# Fitting a nanobody to an acidic helix and its neighboring loops

A binder that covers a carboxylate displaces the water around it and must offer hydrogen bonds or positive charge in return. This site, on a DUF952 domain-containing protein from Alphaproteobacteria, combines that problem with a second one. Next to its aspartate-rich helix lie loops of aromatic residues and glycines, whose rings and exposed backbone call for close packing.

Target sequence: MMQGPVIHKILPQDVHDQMSNRGEFVGWRDDLDDGFIHCSTTPQLAGTLAKHFEGFDRLVLLSFDAAILPGVTWETSRNNMQFPHIYGPLDLTKAFSTQLLIRGDDGQFAMPEDLA

Starting nanobody (VHH): EVQLVESGGGLVEAGGSLRLSCVASGLTGRRYGMAWFRQVPGQEREFVSHISWSGRYKYYADSVKGRFTISRDNAKNAMYLQMNELKPDDTAVYYCAALLFLRAPPGVEDAYAFWGQGTQVTVSS

Modelled complex:
Amino acid sequence: MMQGPVIHKILPQDVHDQMSNRGEFVGWRDDLDDGFIHCSTTPQLAGTLAKHFEGFDRLVLLSFDAAILPGVTWETSRNNMQFPHIYGPLDLTKAFSTQLLIRGDDGQFAMPEDLA
Amino acid sequence: EVQLVESGGGLVEAGGSLRLSCVASGLTGRRYGMAWFRQVPGQEREFVSHISWSGRYKYYADSVKGRFTISRDNAKNAMYLQMNELKPDDTAVYYCAALLFLRAPPGVEDAYAFWGQGTQVTVSS
Repeated sequence: MMQGPVIHKILPQDVHDQMSNRGEFVGWRDDLDDGFIHCSTTPQLAGTLAKHFEGFDRLVLLSFDAAILPGVTWETSRNNMQFPHIYGPLDLTKAFSTQLLIRGDDGQFAMPEDLA
Repeated sequence: EVQLVESGGGLVEAGGSLRLSCVASGLTGRRYGMAWFRQVPGQEREFVSHISWSGRYKYYADSVKGRFTISRDNAKNAMYLQMNELKPDDTAVYYCAALLFLRAPPGVEDAYAFWGQGTQVTVSS
């Protein structure tokens, strides 16, 4: 049973594959620059994909129950919106869903219908 | 070897200003957050401020908000603390600290792996 809001982490497939063997994810790209793991809520996914993933055709979407993760903090970021930030490492095995996002012929990623 | 060297401390009248600097060496090629802590003899270290590697995220203890401003210049491997409207209660040894990735929200002392030797700030009434 879900206890809190759903949050997502988007990773390139190769980054996800490498990190799956390590068990603990400590960030990549902007996570390292900013000192926390950037995540998105479901409504924020389209904006995140458009702003930060233009050059990717295949991505992994990991979904988490924010209530069971240590270190989730909600902070104001772009467009005066609250975004979920994880201070500390993220245990990728706690994702309740791991899905592949593939950019379609129209240039957009198809969103899974069952996102929470 | 990682070294953090603070400078800019001194004696200042209440209401005055000081600017502290911290220069980091030995972290070339790494991304690191930096922070200021302060300590009065006989007390635990107190968090003052933290800045992310990117400089986009800055955090302040409630006691210094509005008076202190943290900044950094990554080309110089330096962090700064502009301290305005200083009060006698700001008297302390100020320490520079750094970490490679936050293990907790900013301000948790044990998350910082590297520390400077400190610089004394004394505010006279």

All structures and changes in binding described here come from computation, not experiment. Residues are numbered sequentially along each chain rather than by an antibody scheme.

In the starting model, R31 of the binder's CDR1 and residues 52 to 57 of CDR2 face the target helix around D33 and D34. Binder Y59 and CDR3 meet the target loop containing Y87 and G88. Each variant is made from the current lead, the best design so far, and compared with it.

## Variant 1: L102M

L102, in the binder's CDR3, rests against target G35 and Y87, and its backbone hydrogen-bonds to that of target G88. Methionine gives a predicted gain, and L102M joins the current lead.

M102 keeps the same contacts. Its flexible, unbranched chain may settle more easily against the ring and the glycine, although no new interaction accounts for the difference.

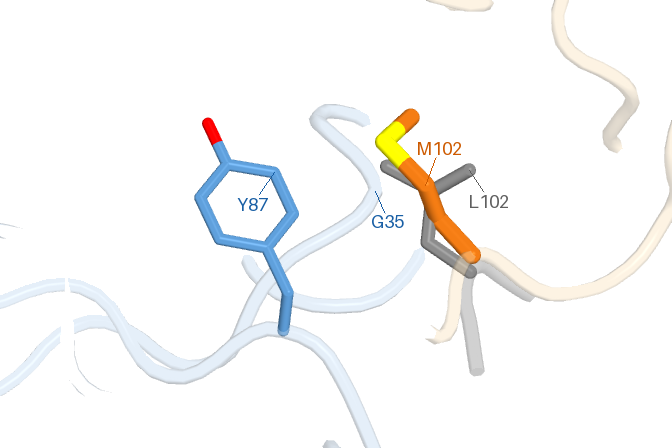
L102M beside target G35 and Y87, with the old side chain in gray, the new one in orange and target residues in blue. Throughout, dashed lines are the polar contacts of just the one model drawn; a bond that most other predictions lack is treated as absent in the text.

## Variant 2: W53G

Binder W53, in CDR2, lies against target D33 and shares a backbone hydrogen bond with it. Replacing it with glycine is predicted to impair binding severely, so tryptophan stays.

G53 retains the hydrogen bond but loses the packing. The backbone bond alone seems insufficient: the indole probably supplies useful buried surface, and glycine may also loosen the loop.

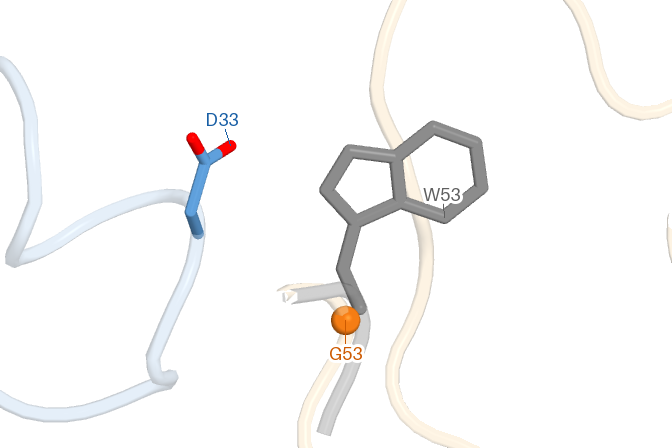
W53G with target D33.

## Variant 3: G107Y

G107 sits in the binder's CDR3 and has no lasting contact with the target. Tyrosine here brings a large predicted loss and is not kept.

The variant cannot be placed reliably on the target, so there are no contacts to interpret. Glycine permits backbone angles and tight spaces that other residues do not, and CDR3 may depend on one of these.

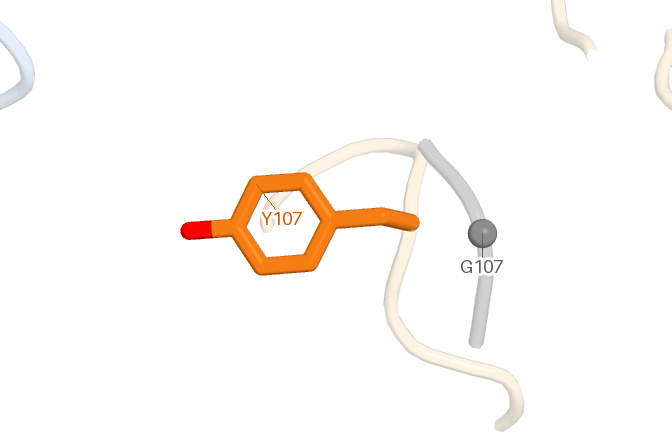
G107Y, with no target residue near enough to be shown.

## Variant 4: Y59F

Binder Y59, in CDR2, forms a hydrogen bond with target Y87. Phenylalanine removes only its hydroxyl. The result is a predicted loss, and the current lead is unchanged.

F59 touches target E75, but the bond to Y87 is gone. A nonpolar ring beside a glutamate is apparently a poor exchange for that directional polar contact.

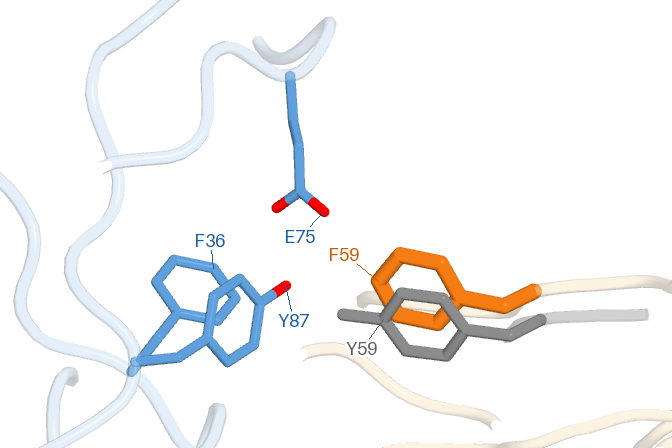
Y59F among target F36, E75 and Y87.

## Variant 5: F101Y

The ring of binder F101, in CDR3, contacts target V26, G88 and P89. With tyrosine, predicted binding is about the same, and the current lead keeps phenylalanine.

Y101 stays against G88 and P89 but leaves V26. This suggests that the V26 contact contributes little, or that the added hydroxyl makes up for it.

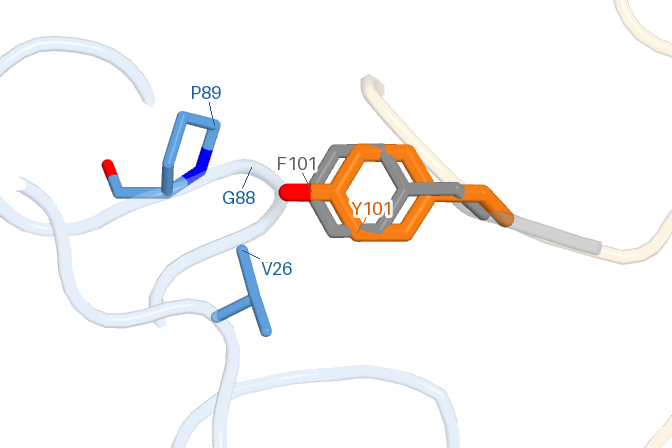
F101Y with target V26, G88 and P89.

## Variant 6: R103K

Binder R103, in CDR3, only grazes target Y87, G88 and P89. Lysine makes no appreciable difference to predicted binding and is not adopted.

K103 brushes Y87 and G88. The positive charge is conserved, and arginine's guanidinium group seems to have no special role at this edge of the interface.

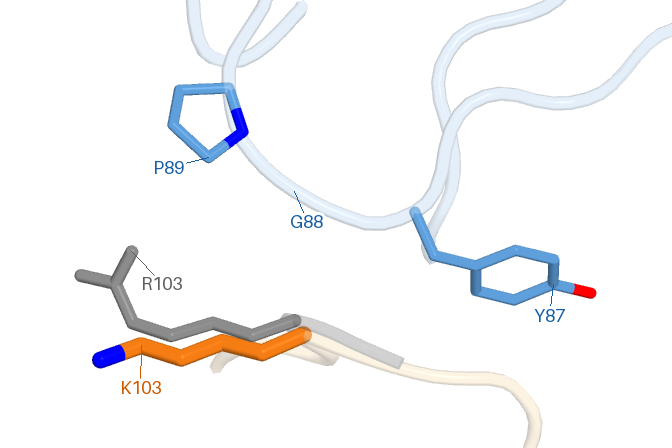
R103K near target Y87, G88 and P89.

## Variant 7: R56N

From CDR2, binder R56 forms salt bridges with target D30 and D34. Asparagine is predicted to impair binding, so arginine remains.

N56 makes only a glancing contact with D34. Being shorter and neutral, it cannot form the salt bridges, which probably leaves the helix's negative charge less well compensated.

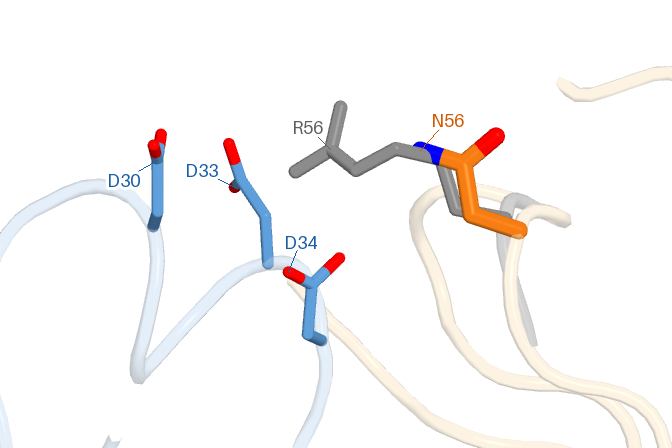
R56N facing target D30, D33 and D34.

## Variant 8: S52D

Binder S52, in CDR2, sits directly against target D34. Mutation to aspartate produces a large predicted loss and is discarded.

No dependable bound arrangement emerges. The likely cause is electrostatic, since the mutation would press one carboxylate against another in a space with limited water to screen them.

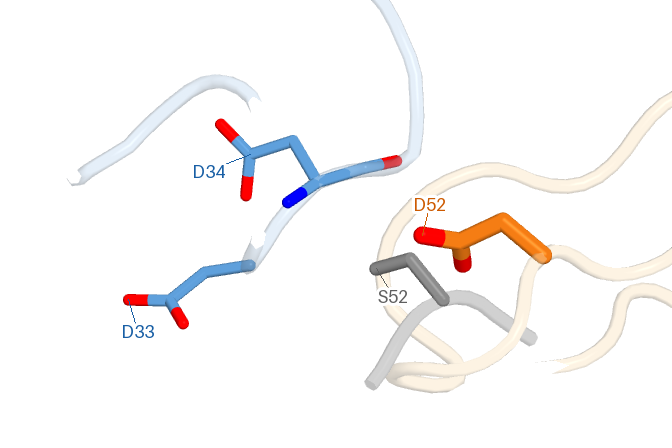
S52D with target D33 and D34.

## Variant 9: S52V + F101Y

This variant changes binder S52, which touches target D34, to valine, and binder F101, which touches target V26, G88 and P89, to tyrosine. Together they are predicted to improve binding, and both enter the current lead.

V52 still lies against D34, while Y101 has no persistent target contact in this model. Because F101Y alone was neutral in the same background, S52V is the likely source of the gain, though it may depend on its partner. Valine could fill the space slightly better than serine without adding charge.

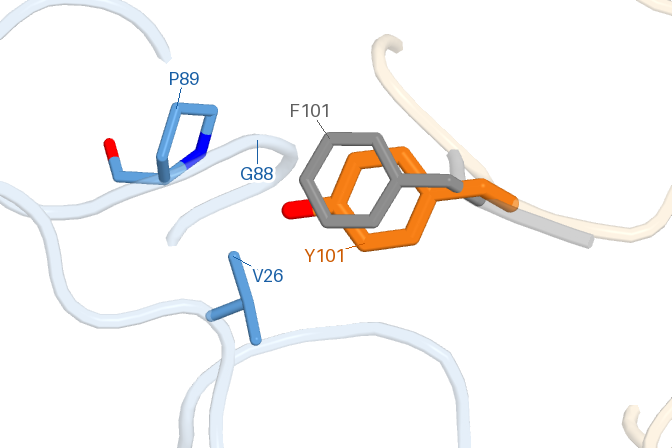
The F101Y mutation of this pair, with target V26, G88 and P89.

## Variant 10: R31W

In CDR1, binder R31 lies along target L32 and D33 and forms a salt bridge with D33. A predicted loss follows its replacement by tryptophan, and R31 is retained.

W31 covers the same residues but cannot pair with the charge. Binder R56 picks up a salt bridge to D33, evidently without making up the deficit. Position 31 seems to benefit more from positive charge than from a large aromatic surface.

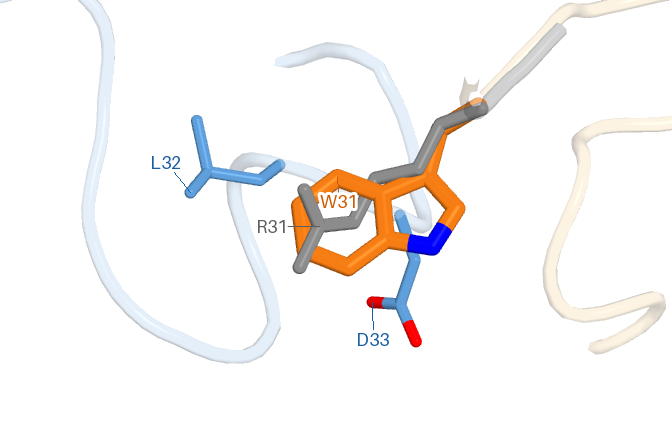
R31W against target L32 and D33.

## Variant 11: D110N

Binder D110, in CDR3, makes no sustained contact with the target. Changing it to asparagine leaves predicted binding essentially level, and the mutation is not carried forward.

N110 likewise stays off the target. Removing a negative charge might be expected to help against an acidic site, but this one is probably too far away to matter.

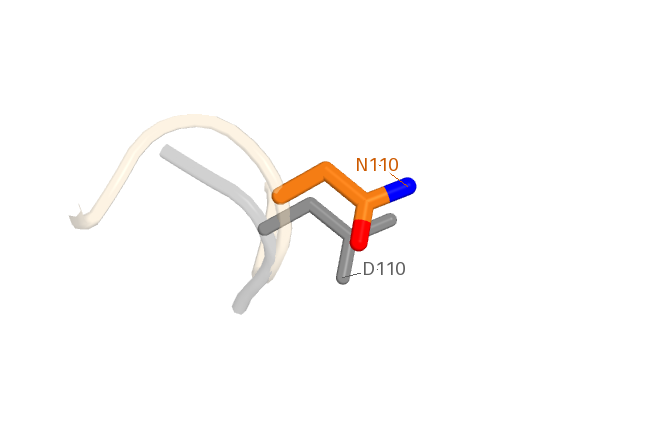
D110N, with no target residue close enough to draw.

## Variant 12: A111I

A111 is another binder CDR3 residue without a regular partner on the target. Isoleucine yields a predicted gain and becomes part of the current lead.

I111 does not engage the target either, and binder P105 loses a contact with target T73. The contacts therefore do not explain the result. One possibility is that the larger side chain supports CDR3 by packing within the nanobody.

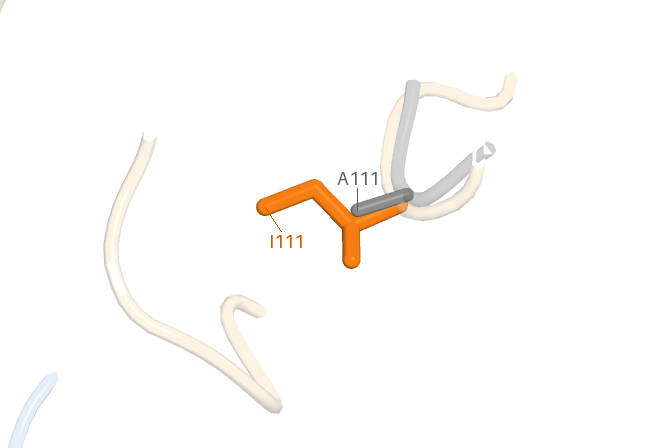
A111I, with no target residue within drawing range.

## Variant 13: Y101W + P105A

In the current lead's CDR3, Y101 rests on target G88 and P105 on target Y87. Changing them to tryptophan and alanine, respectively, is predicted to impair binding, and neither is kept.

W101 reaches target P89 as well as G88, and A105 still meets Y87. Binder M102 also regains its backbone hydrogen bond to G88, which the current lead lacks. These added contacts do not explain a loss. The bulkier ring or the removal of proline's rigidity could be responsible, but the pair cannot separate them.

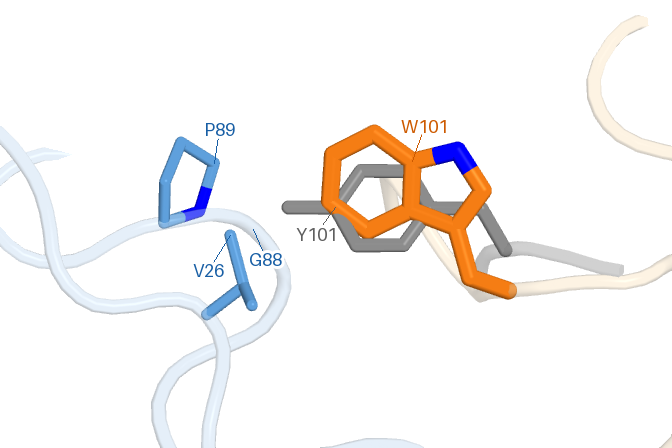
The Y101W mutation of this pair, with target V26, G88 and P89.

## Variant 14: G107Y

Binder G107, still without a stable target contact, is changed to tyrosine in a lead that now includes S52V, F101Y and A111I. The outcome is a predicted loss, milder than in variant 3, and glycine stays.

Y107 finds no steady partner, although the backbone bond from binder M102 to target G88 returns. Losses in both backgrounds suggest that tyrosine here disturbs the loop itself.

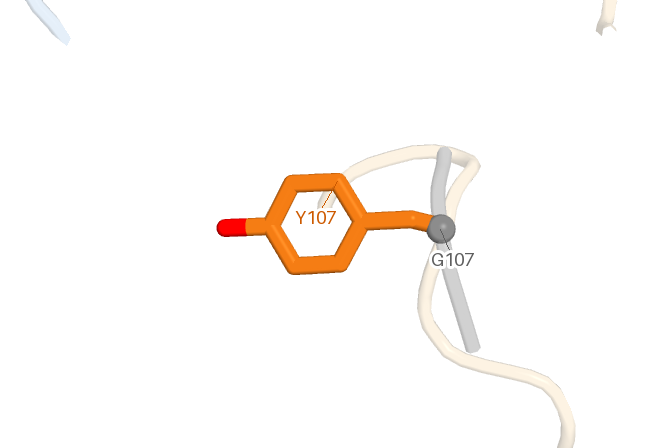
G107Y in this background, with no target residue near enough to appear.

## Variant 15: R103K

Binder R103 now skims target Y87 and G88, and lysine is tried in its place again. Predicted binding hardly moves, so the current lead stands.

K103 makes the same light contacts. Agreement between the two backgrounds supports the idea that either basic residue serves, though neither variant tests whether the charge is needed.

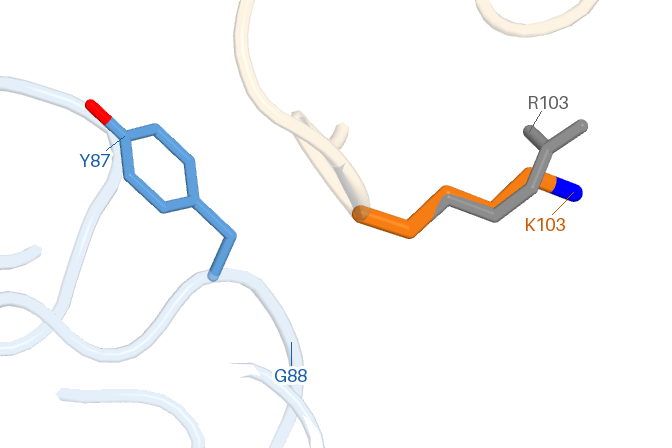
R103K beside target Y87 and G88.

## Variant 16: V52L

Binder V52 abuts target D34, and leucine enlarges it by one carbon. The predicted loss is large, and valine is retained.

The model gives no trustworthy placement for this variant. Leucine reaches farther than valine and may push CDR2 away from the helix. Taken together, serine, valine, aspartate and leucine point to a tight space that accepts a small, uncharged side chain.

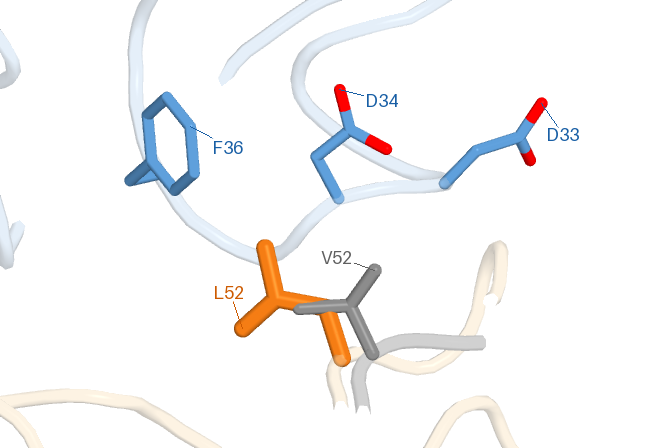
V52L with target D33, D34 and F36.

## Variant 17: S54N + P106G

Binder S54, in CDR2, nestles against target D33, shares a backbone hydrogen bond with it, and also hydrogen-bonds to target D34. Binder P106, in CDR3, lightly touches target Y87. Asparagine at 54 with glycine at 106 is predicted to impair binding greatly, and both are dropped.

The bound arrangement becomes uncertain. Asparagine may not fit serine's close hydrogen-bonding geometry, and glycine may slacken CDR3, but neither mutation is tested alone.

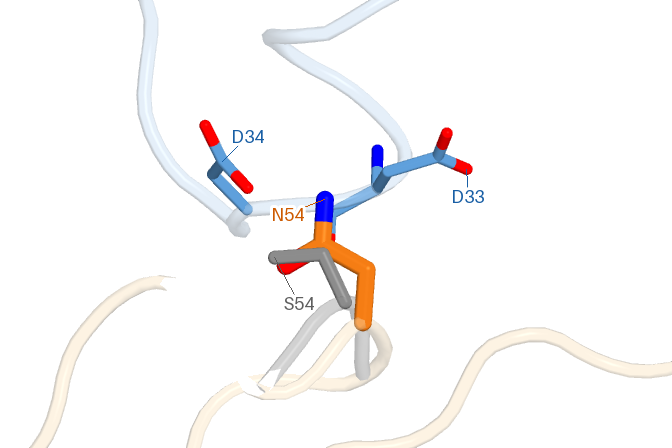
S54N with target D33 and D34, the variant overlaid on the earlier design's pose.

## Variant 18: A104G

Binder A104, in CDR3, has only marginal contact with target Y87. Removing its methyl group causes a large predicted loss, so alanine remains.

G104 still grazes Y87, and binder M102 recovers its backbone bond to target G88, so the contacts offer no explanation. Glycine may give the free loop more conformations, raising the cost of ordering it on the target.

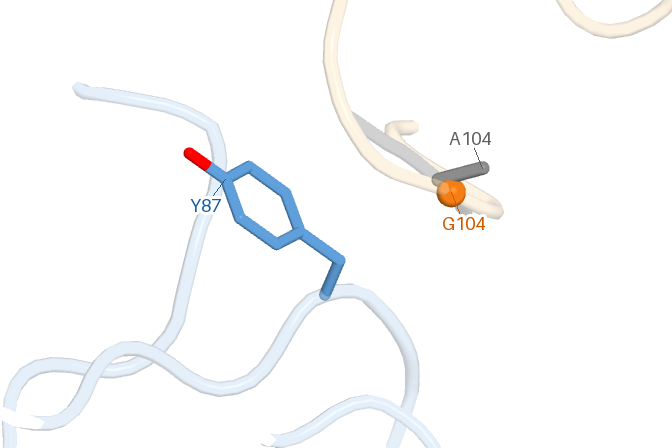
A104G next to target Y87.

## The final design: S52V + F101Y + L102M + A111I

The best design overall is variant 12. It shows a large predicted gain over the starting nanobody, and its interface is modelled with confidence.

Final sequence: EVQLVESGGGLVEAGGSLRLSCVASGLTGRRYGMAWFRQVPGQEREFVSHIVWSGRYKYYADSVKGRFTISRDNAKNAMYLQMNELKPDDTAVYYCAALLYMRAPPGVEDIYAFWGQGTQVTVSS

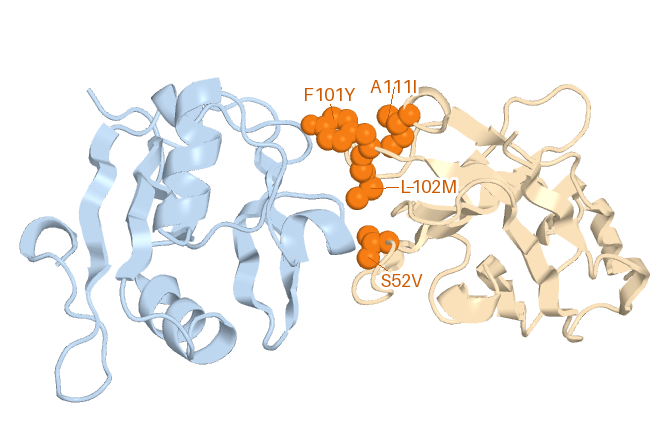
The whole final complex, with the target in pale blue, the binder in pale orange and the side chains that differ from the start as orange spheres.

## What this target wants from a binder

At the acidic helix, the predictions favor positive charge around a closely fitted CDR2. Binder R31 pairs with target D33, and binder R56 with target D30 and D34. Binder W53 supplies packing against D33 that a backbone bond alone does not replace. Binder position 52 does best small and uncharged, with valine in the best design. Binder S54 hydrogen-bonds to the helix, and binder Y57 covers target D34, F36, H38 and H85, although no variant isolates the contribution of either.

At the loops, the predictions favor a tyrosine hydroxyl at binder position 59 to bond with target Y87, and methionine over leucine at position 102 against target G35 and Y87. Binder position 101 accepts phenylalanine or tyrosine, and 103 accepts arginine or lysine. Binder A104, G107 and I111 are preferred despite little or no target contact, possibly because they shape CDR3.

The changes to avoid, according to the predictions, are an acidic or longer side chain at binder position 52, loss of the arginines facing the helix, and removal of the W53 ring or the Y59 hydroxyl. In CDR3 they disfavor glycine at 104 and tyrosine at 107. The prolines at 105 and 106 are prudent to keep, though each was replaced only alongside another mutation.